User: The target is the cell fate regulator YlbF from Negativicoccus succinicivorans, and the binder is an 89-residue minibinder.

Target sequence: MNMYDDAYNLAKSIRESAEMKQLIAAKEKLAQDASAKDLAEEFLALQMEAEYRRMLQKTDGWDGMEKLQSLQVMVQNNSLASEYLHAFMRWQQVAADIQKIVSDAISEGVPDLSRFAPAEGKQ

Starting design: GSEEFDEALDRLQDVMKDLARKGRPFRDAEDEIIDLILEMARASGAEEEEDEIVSTLRSGSEIAGDANFLFFYTIGEVLLKLNERLKAQ

Backbone model:
Amino acid sequence: MNMYDDAYNLAKSIRESAEMKQLIAAKEKLAQDASAKDLAEEFLALQMEAEYRRMLQKTDGWDGMEKLQSLQVMVQNNSLASEYLHAFMRWQQVAADIQKIVSDAISEGVPDLSRFAPAEGKQ
Amino acid sequence: GSEEFDEALDRLQDVMKDLARKGRPFRDAEDEIIDLILEMARASGAEEEEDEIVSTLRSGSEIAGDANFLFFYTIGEVLLKLNERLKAQ
């Protein structure tokens, strides 16, 4: 088994992927337009907050969802920002998929130690 | 309790948004991020998990490097577990 060689080959494939190249190209174009860059970064910052709030069920009374909807319209009307964000979202999915494949394989060998288990529900 | 958890979460999100707006990696504020998450752990009654939380976050930060979205997901997993602990109180 030569898993270290396979890991280095995977890293090479990641760096050479169409998804990585498209993201880098979009990022380079974005960097030359301060207005588009600011819009994309503002959208990402607020989307990041929204994701945690949705996940934790803490969106009640938070006005950021309306702001995010407004920014989404502005992104749709800015081709540099929308190209970058689309490439970034596509890249995030690829990276997450690869990470899950590797982590699933590794986790098969992790000891099942009860220190991670929540307390049993018995009272 | 819940008020302390939400206050720490707001501060955590402010730190992360500021780094994102400046184009800086989250690991530049790794220690501050960990401290805020430990405040959330204490608010959730998860003090005994603090060493494991720190280990998870430092490992996640190292793996992510400058790729903020990877560290973002690691942080999110920890927050979800802590929020479930909070709700169980």

How does the design sit on the target?

Advisor: All structures and binding effects here are computed predictions, not experimental measurements. The binder mainly uses its first and fourth helices. Its Gln13, Met16, Phe72, Ile75 and Leu79 gather around target Tyr52, while its Asp6, Asp10 and Lys17 form salt bridges with target Lys58, Arg53 and Glu49, respectively. Each round edits the best binder so far, called the template, and is compared with it.

User: Does p.Asp6Gln help or hurt?

Advisor: It hurts predicted binding badly. Binder Asp6, in helix 1, pairs with target Lys58, and with neutral glutamine there is no reliable placement of the binder. The charge pair may help anchor it.

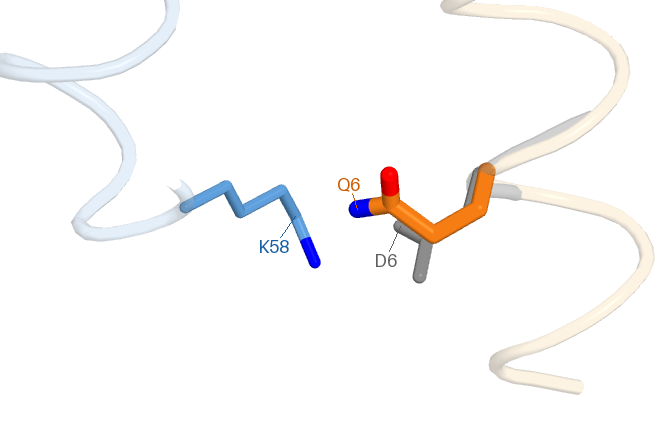
The p.Asp6Gln variant laid onto the earlier pose near target Lys58, with the old side chain gray, the new one orange and target residues blue. Only one of the repeated predictions is pictured each time, with dashes for its possible hydrogen bonds; the text counts only contacts that most of the models share.

User: Does p.Asn83Asp strengthen the binder's hold?

Advisor: No, predicted binding gets far weaker. Binder Asn83, in helix 4, rests against target Leu56 and hydrogen-bonds to its backbone; the variant's pose is uncertain. Aspartate has a similar shape, but adds a charge and lacks the amide donor that this bond probably needs.

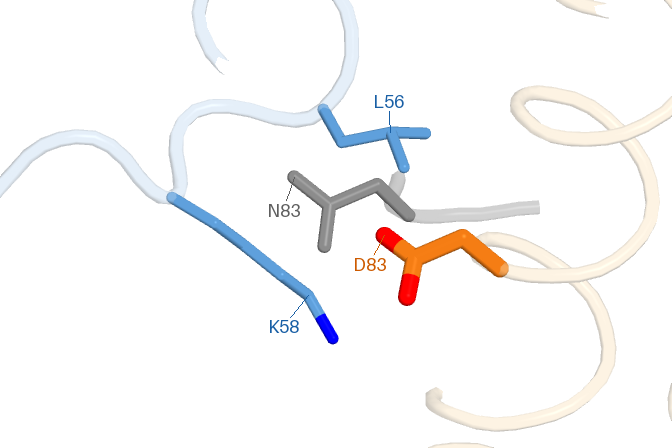
The p.Asn83Asp edit beside target Leu56 and Lys58.

User: Judge the p.Phe72Gln variant: does binding drop?

Advisor: No, it is predicted to climb, and this becomes the template. In helix 4, binder Phe72 touches target Met48, Glu51 and Tyr52. Glutamine keeps the Met48 contact and the backbone hydrogen bond to Tyr52. A slimmer, polar side chain may sit more comfortably near acidic Glu51, though the contacts alone don't explain the gain.

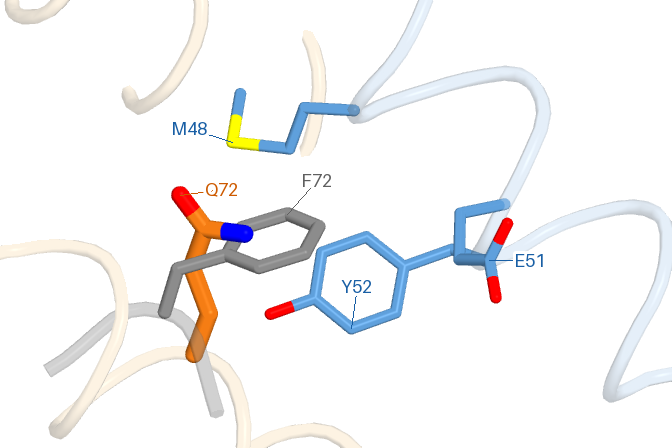
The p.Phe72Gln edit with target Met48, Glu51 and Tyr52.

User: Does p.Leu86Tyr help or hurt?

Advisor: It hurts, according to the prediction. Binder Leu86, near the end of helix 4, only grazes target Lys58, and tyrosine makes no lasting contact. So small a difference leaves the decline unexplained.

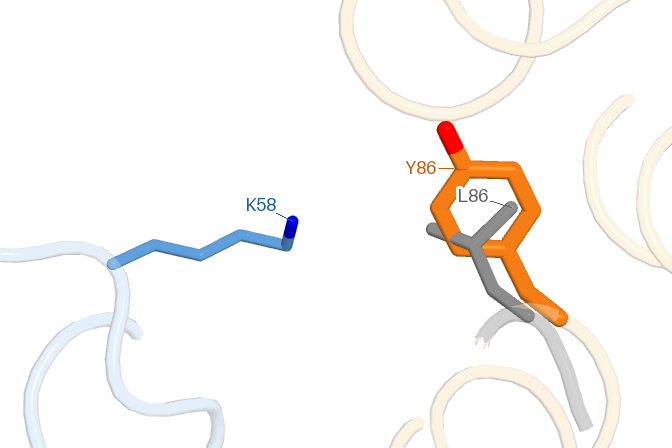
The p.Leu86Tyr edit near target Lys58.

User: Does p.Asn83Phe tighten the hold?

Advisor: No, modelled binding gets much weaker, and no dependable pose emerges. Phenylalanine is bulky and cannot reproduce binder Asn83's hydrogen bond to the target Leu56 backbone. Together with the aspartate result, this suggests that the amide matters.

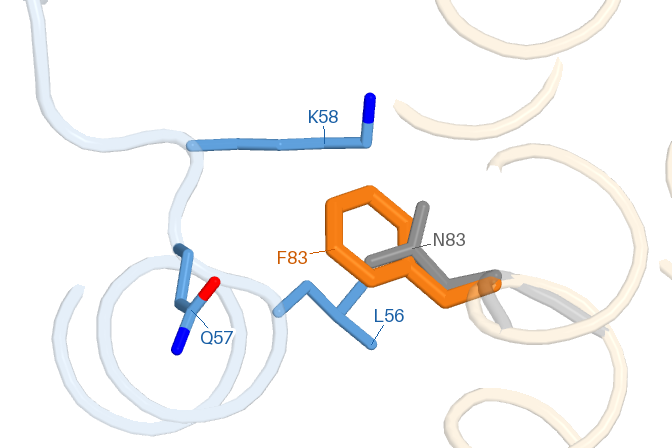
The p.Asn83Phe variant laid onto the earlier pose, with target Leu56, Gln57 and Lys58.

User: Judge p.Gln13Leu: does binding fall?

Advisor: No, predicted binding rises, and the edit joins the template. Binder Gln13, in helix 1, lies against target Glu49 and Tyr52 and hydrogen-bonds to the Glu49 backbone. Leucine gives up that bond, keeps both neighbours and reaches target Arg53. It probably suits the nonpolar surface formed by the ring and the charged residues' carbon stems. Binder Asp6 also gains packing against target Lys58.

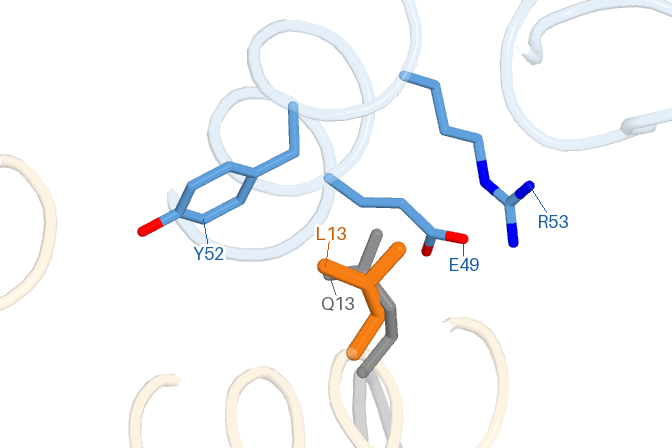
The p.Gln13Leu edit with target Glu49, Tyr52 and Arg53.

User: Is p.Lys17Thr a help or a hindrance?

Advisor: Neither, in the prediction. Threonine keeps this helix 1 position against target Ala45 and Glu49 but loses the salt bridge to Glu49, while binder Leu9 picks up target Lys58. The bridge appears dispensable, though the template retains lysine.

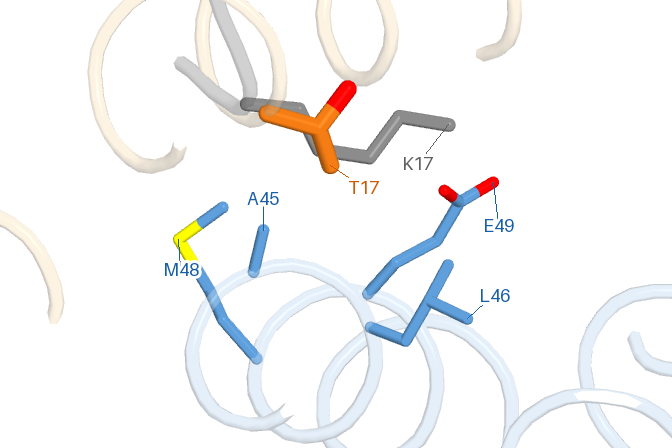
The p.Lys17Thr edit with target Ala45, Leu46, Met48 and Glu49.

User: Does p.Tyr73Glu strengthen binding?

Advisor: No, computed binding stays roughly where it was. Binder Tyr73, in helix 4, touches Glu120 near the target's C-terminus, whereas glutamate finds no steady partner. That contact probably contributes little.

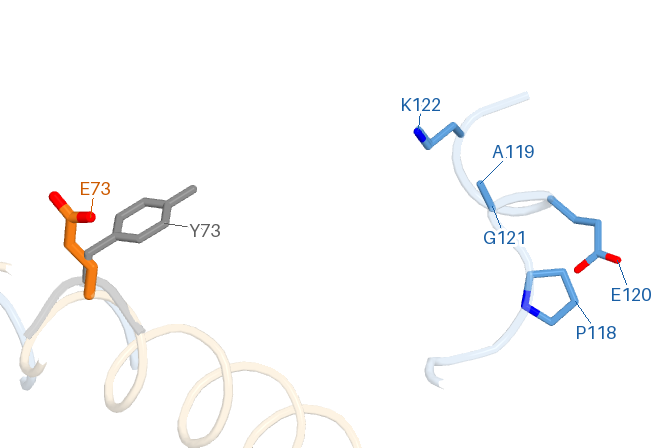
The p.Tyr73Glu edit beside target Pro118 through Lys122.

User: Judge p.Phe26Asp: does binding drop?

Advisor: Yes, it is predicted to drop. Binder Phe26, in helix 2, leans on target Met48; aspartate loses that contact and the binder shifts. Binder Asp14 ends up near the like charge of target Glu49, binder Arg21 trades its salt bridge with target Glu42 for contact with Ala45, and binder Leu9 meets target Lys58. Losing hydrophobic cover for the methionine plausibly unsettles the interface.

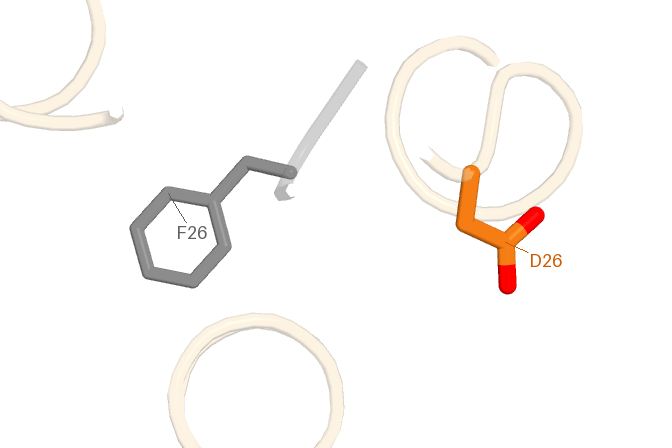
The p.Phe26Asp edit, with the old binder laid onto the new pose.

User: Does p.Ile63Ala help or hurt?

Advisor: Neither, as modelled. This helix 3 position has no persistent target contact with either side chain, which may be why trimming it is tolerated.

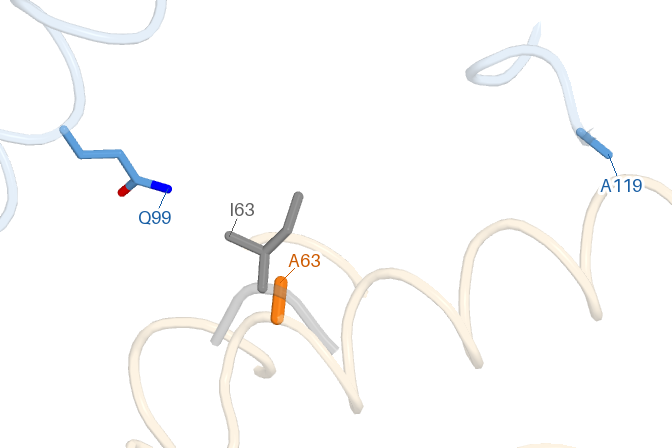
The p.Ile63Ala edit with target Gln99 and Ala119.

User: Does p.Asp10Gln give a firmer hold?

Advisor: No, predicted binding is about the same. Binder Asp10, in helix 1, forms a salt bridge with target Arg53, and glutamine replaces it with a hydrogen bond. A negative charge seems optional here.

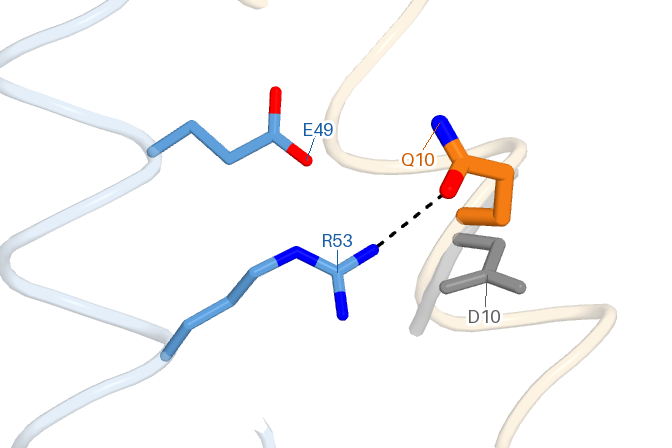
The p.Asp10Gln edit with target Glu49 and Arg53.

User: Judge p.Glu52Asp: does binding weaken?

Advisor: No, it holds steady in the prediction. In the template, binder Glu52 reaches from helix 3 to form a salt bridge with target Arg115. The shorter aspartate merely brushes target Phe116, suggesting that the bridge adds little.

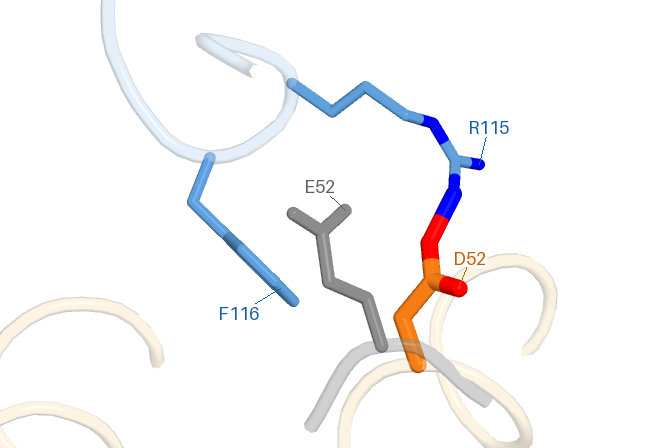
The p.Glu52Asp edit near target Arg115 and Phe116.

User: Does p.Thr56Ile help or hurt?

Advisor: Neither is predicted. Binder Thr56, also in helix 3, rests on target Phe116, and isoleucine makes no consistent contact. Again, the target's C-terminal stretch seems to offer little grip.

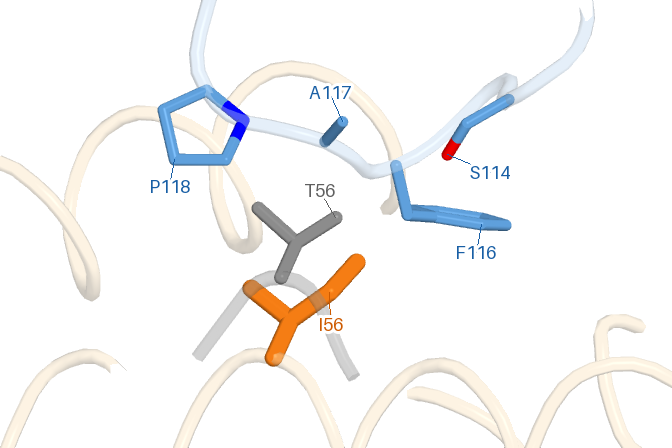
The p.Thr56Ile edit with target Ser114, Phe116, Ala117 and Pro118.

User: Does p.Ile53Met strengthen the hold?

Advisor: No, expected binding stays about level. One hydrophobic residue replaces another in helix 3, and neither engages the target steadily.

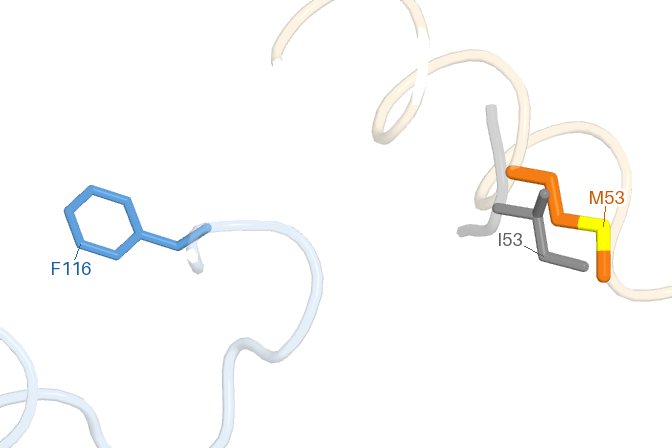
The p.Ile53Met edit near target Phe116.

User: Judge p.Phe5Tyr: does binding decline?

Advisor: No, modelled binding holds steady. Either ring at this helix 1 position lies against target Lys58, which binder Leu9 also touches in the variant. The added hydroxyl brings no evident advantage.

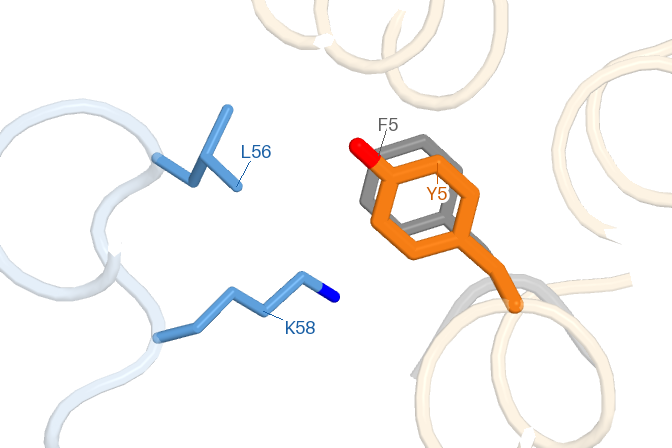
The p.Phe5Tyr edit with target Leu56 and Lys58.

User: Does p.Ala20Ile help or hurt?

Advisor: It helps predicted binding and is carried into the template. Binder Ala20, in helix 1, reaches only target Ala45, whereas isoleucine also meets target Glu41, Leu44 and Met48. The larger, branched side chain likely fills space that a methyl group leaves open. Elsewhere, binder Phe69 gains contact with target Phe88.

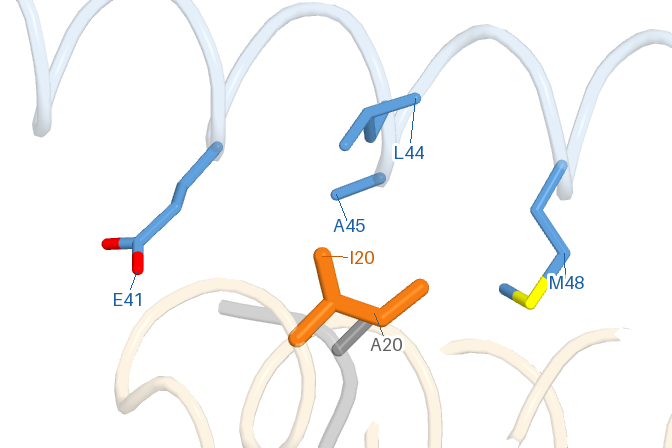
The p.Ala20Ile edit with target Glu41, Leu44, Ala45 and Met48.

User: On this template, does p.Leu86Tyr strengthen binding?

Advisor: No, predicted binding stays roughly where it was. Tyrosine again loses leucine's glancing contact with target Lys58, and binder Phe69 parts from target Phe88. The same edit is unfavorable on the earlier template, so its effect may depend on context, but the contacts don't show why.

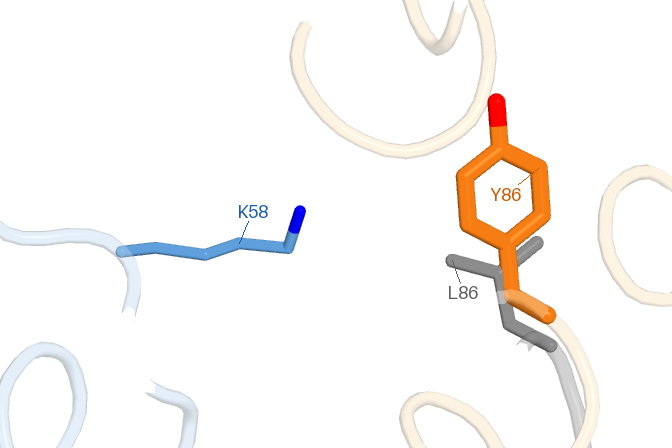
The p.Leu86Tyr edit beside target Lys58.

User: Judge p.Phe26Trp: does binding drop?

Advisor: No, it is expected to hold steady. Tryptophan preserves the contact with target Met48, while binder Gln72 leaves that methionine and hydrogen-bonds to target Glu51. Set beside the aspartate result, this suggests that binder position 26 needs a hydrophobic surface but gains nothing from a larger ring.

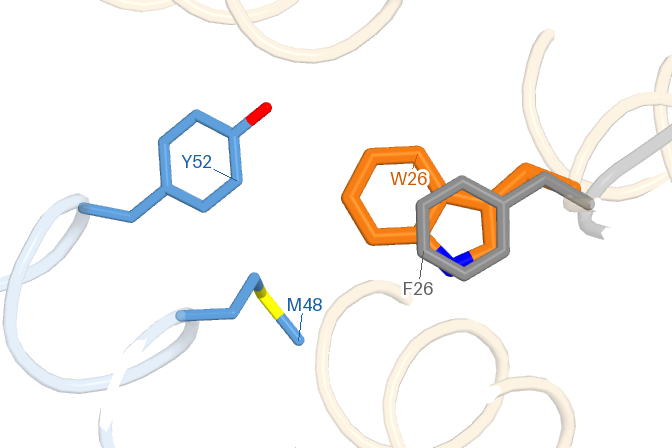
The p.Phe26Trp edit with target Met48 and Tyr52.

User: Does p.Asp10Leu help or hurt?

Advisor: Neither, by the prediction. Leucine loses the salt bridge and only skims target Arg53. Packing also lapses between binder Asp6 and target Lys58, and between binder Leu13 and target Arg53. Since both glutamine and leucine are tolerated, binder position 10 appears not to need a polar link.

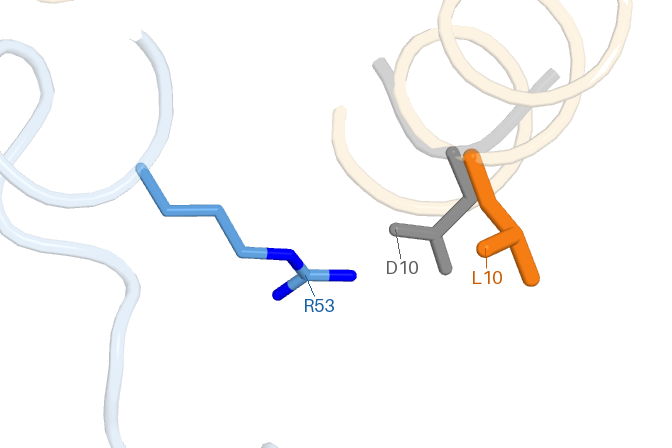
The p.Asp10Leu edit near target Arg53.

User: Which design comes out best, and what does this target want from a binder?

Advisor: The best is p.Gln13Leu + p.Ala20Ile + p.Phe72Gln, with a confidently modelled interface and far better predicted binding than the start.

Final design: GSEEFDEALDRLLDVMKDLIRKGRPFRDAEDEIIDLILEMARASGAEEEEDEIVSTLRSGSEIAGDANFLFQYTIGEVLLKLNERLKAQ

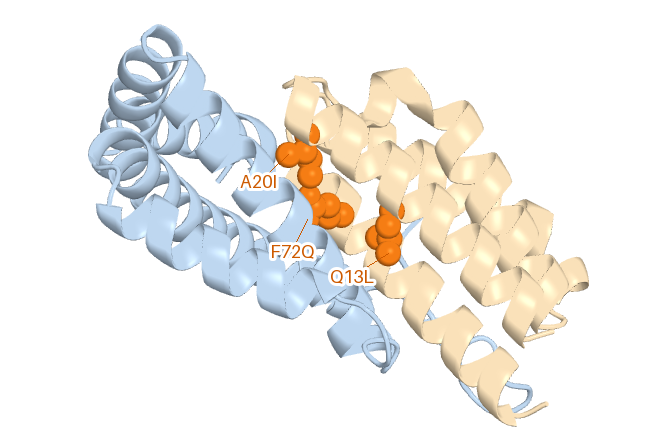
The whole final complex, with the target pale blue, the binder pale orange and side chains that differ from the start as orange spheres.

The predictions favor hydrophobic packing along the target helix from Glu41 to Leu56. On the binder, that means leucine at 13 against target Glu49, Tyr52 and Arg53, isoleucine at 20 against target Leu44, Ala45 and Met48, and an aromatic ring at 26 over Met48. At binder position 72, however, glutamine is preferred to phenylalanine. Binder Leu9, Met16, Ile75, Leu79 and Leu80 extend the nonpolar face, and binder Phe69 meets the target patch around Trp91, though no round tests these positions.

The predictions also favor keeping the apparent polar anchors: binder Asp6 paired with target Lys58, and binder Asn83 bonded to the target Leu56 backbone. They argue against neutralizing binder position 6, replacing the amide at 83 or putting aspartate at 26, and tyrosine at 86 is neutral at best. The salt bridges from binder positions 10 and 17 look individually replaceable, as do the contacts with the target's C-terminal stretch.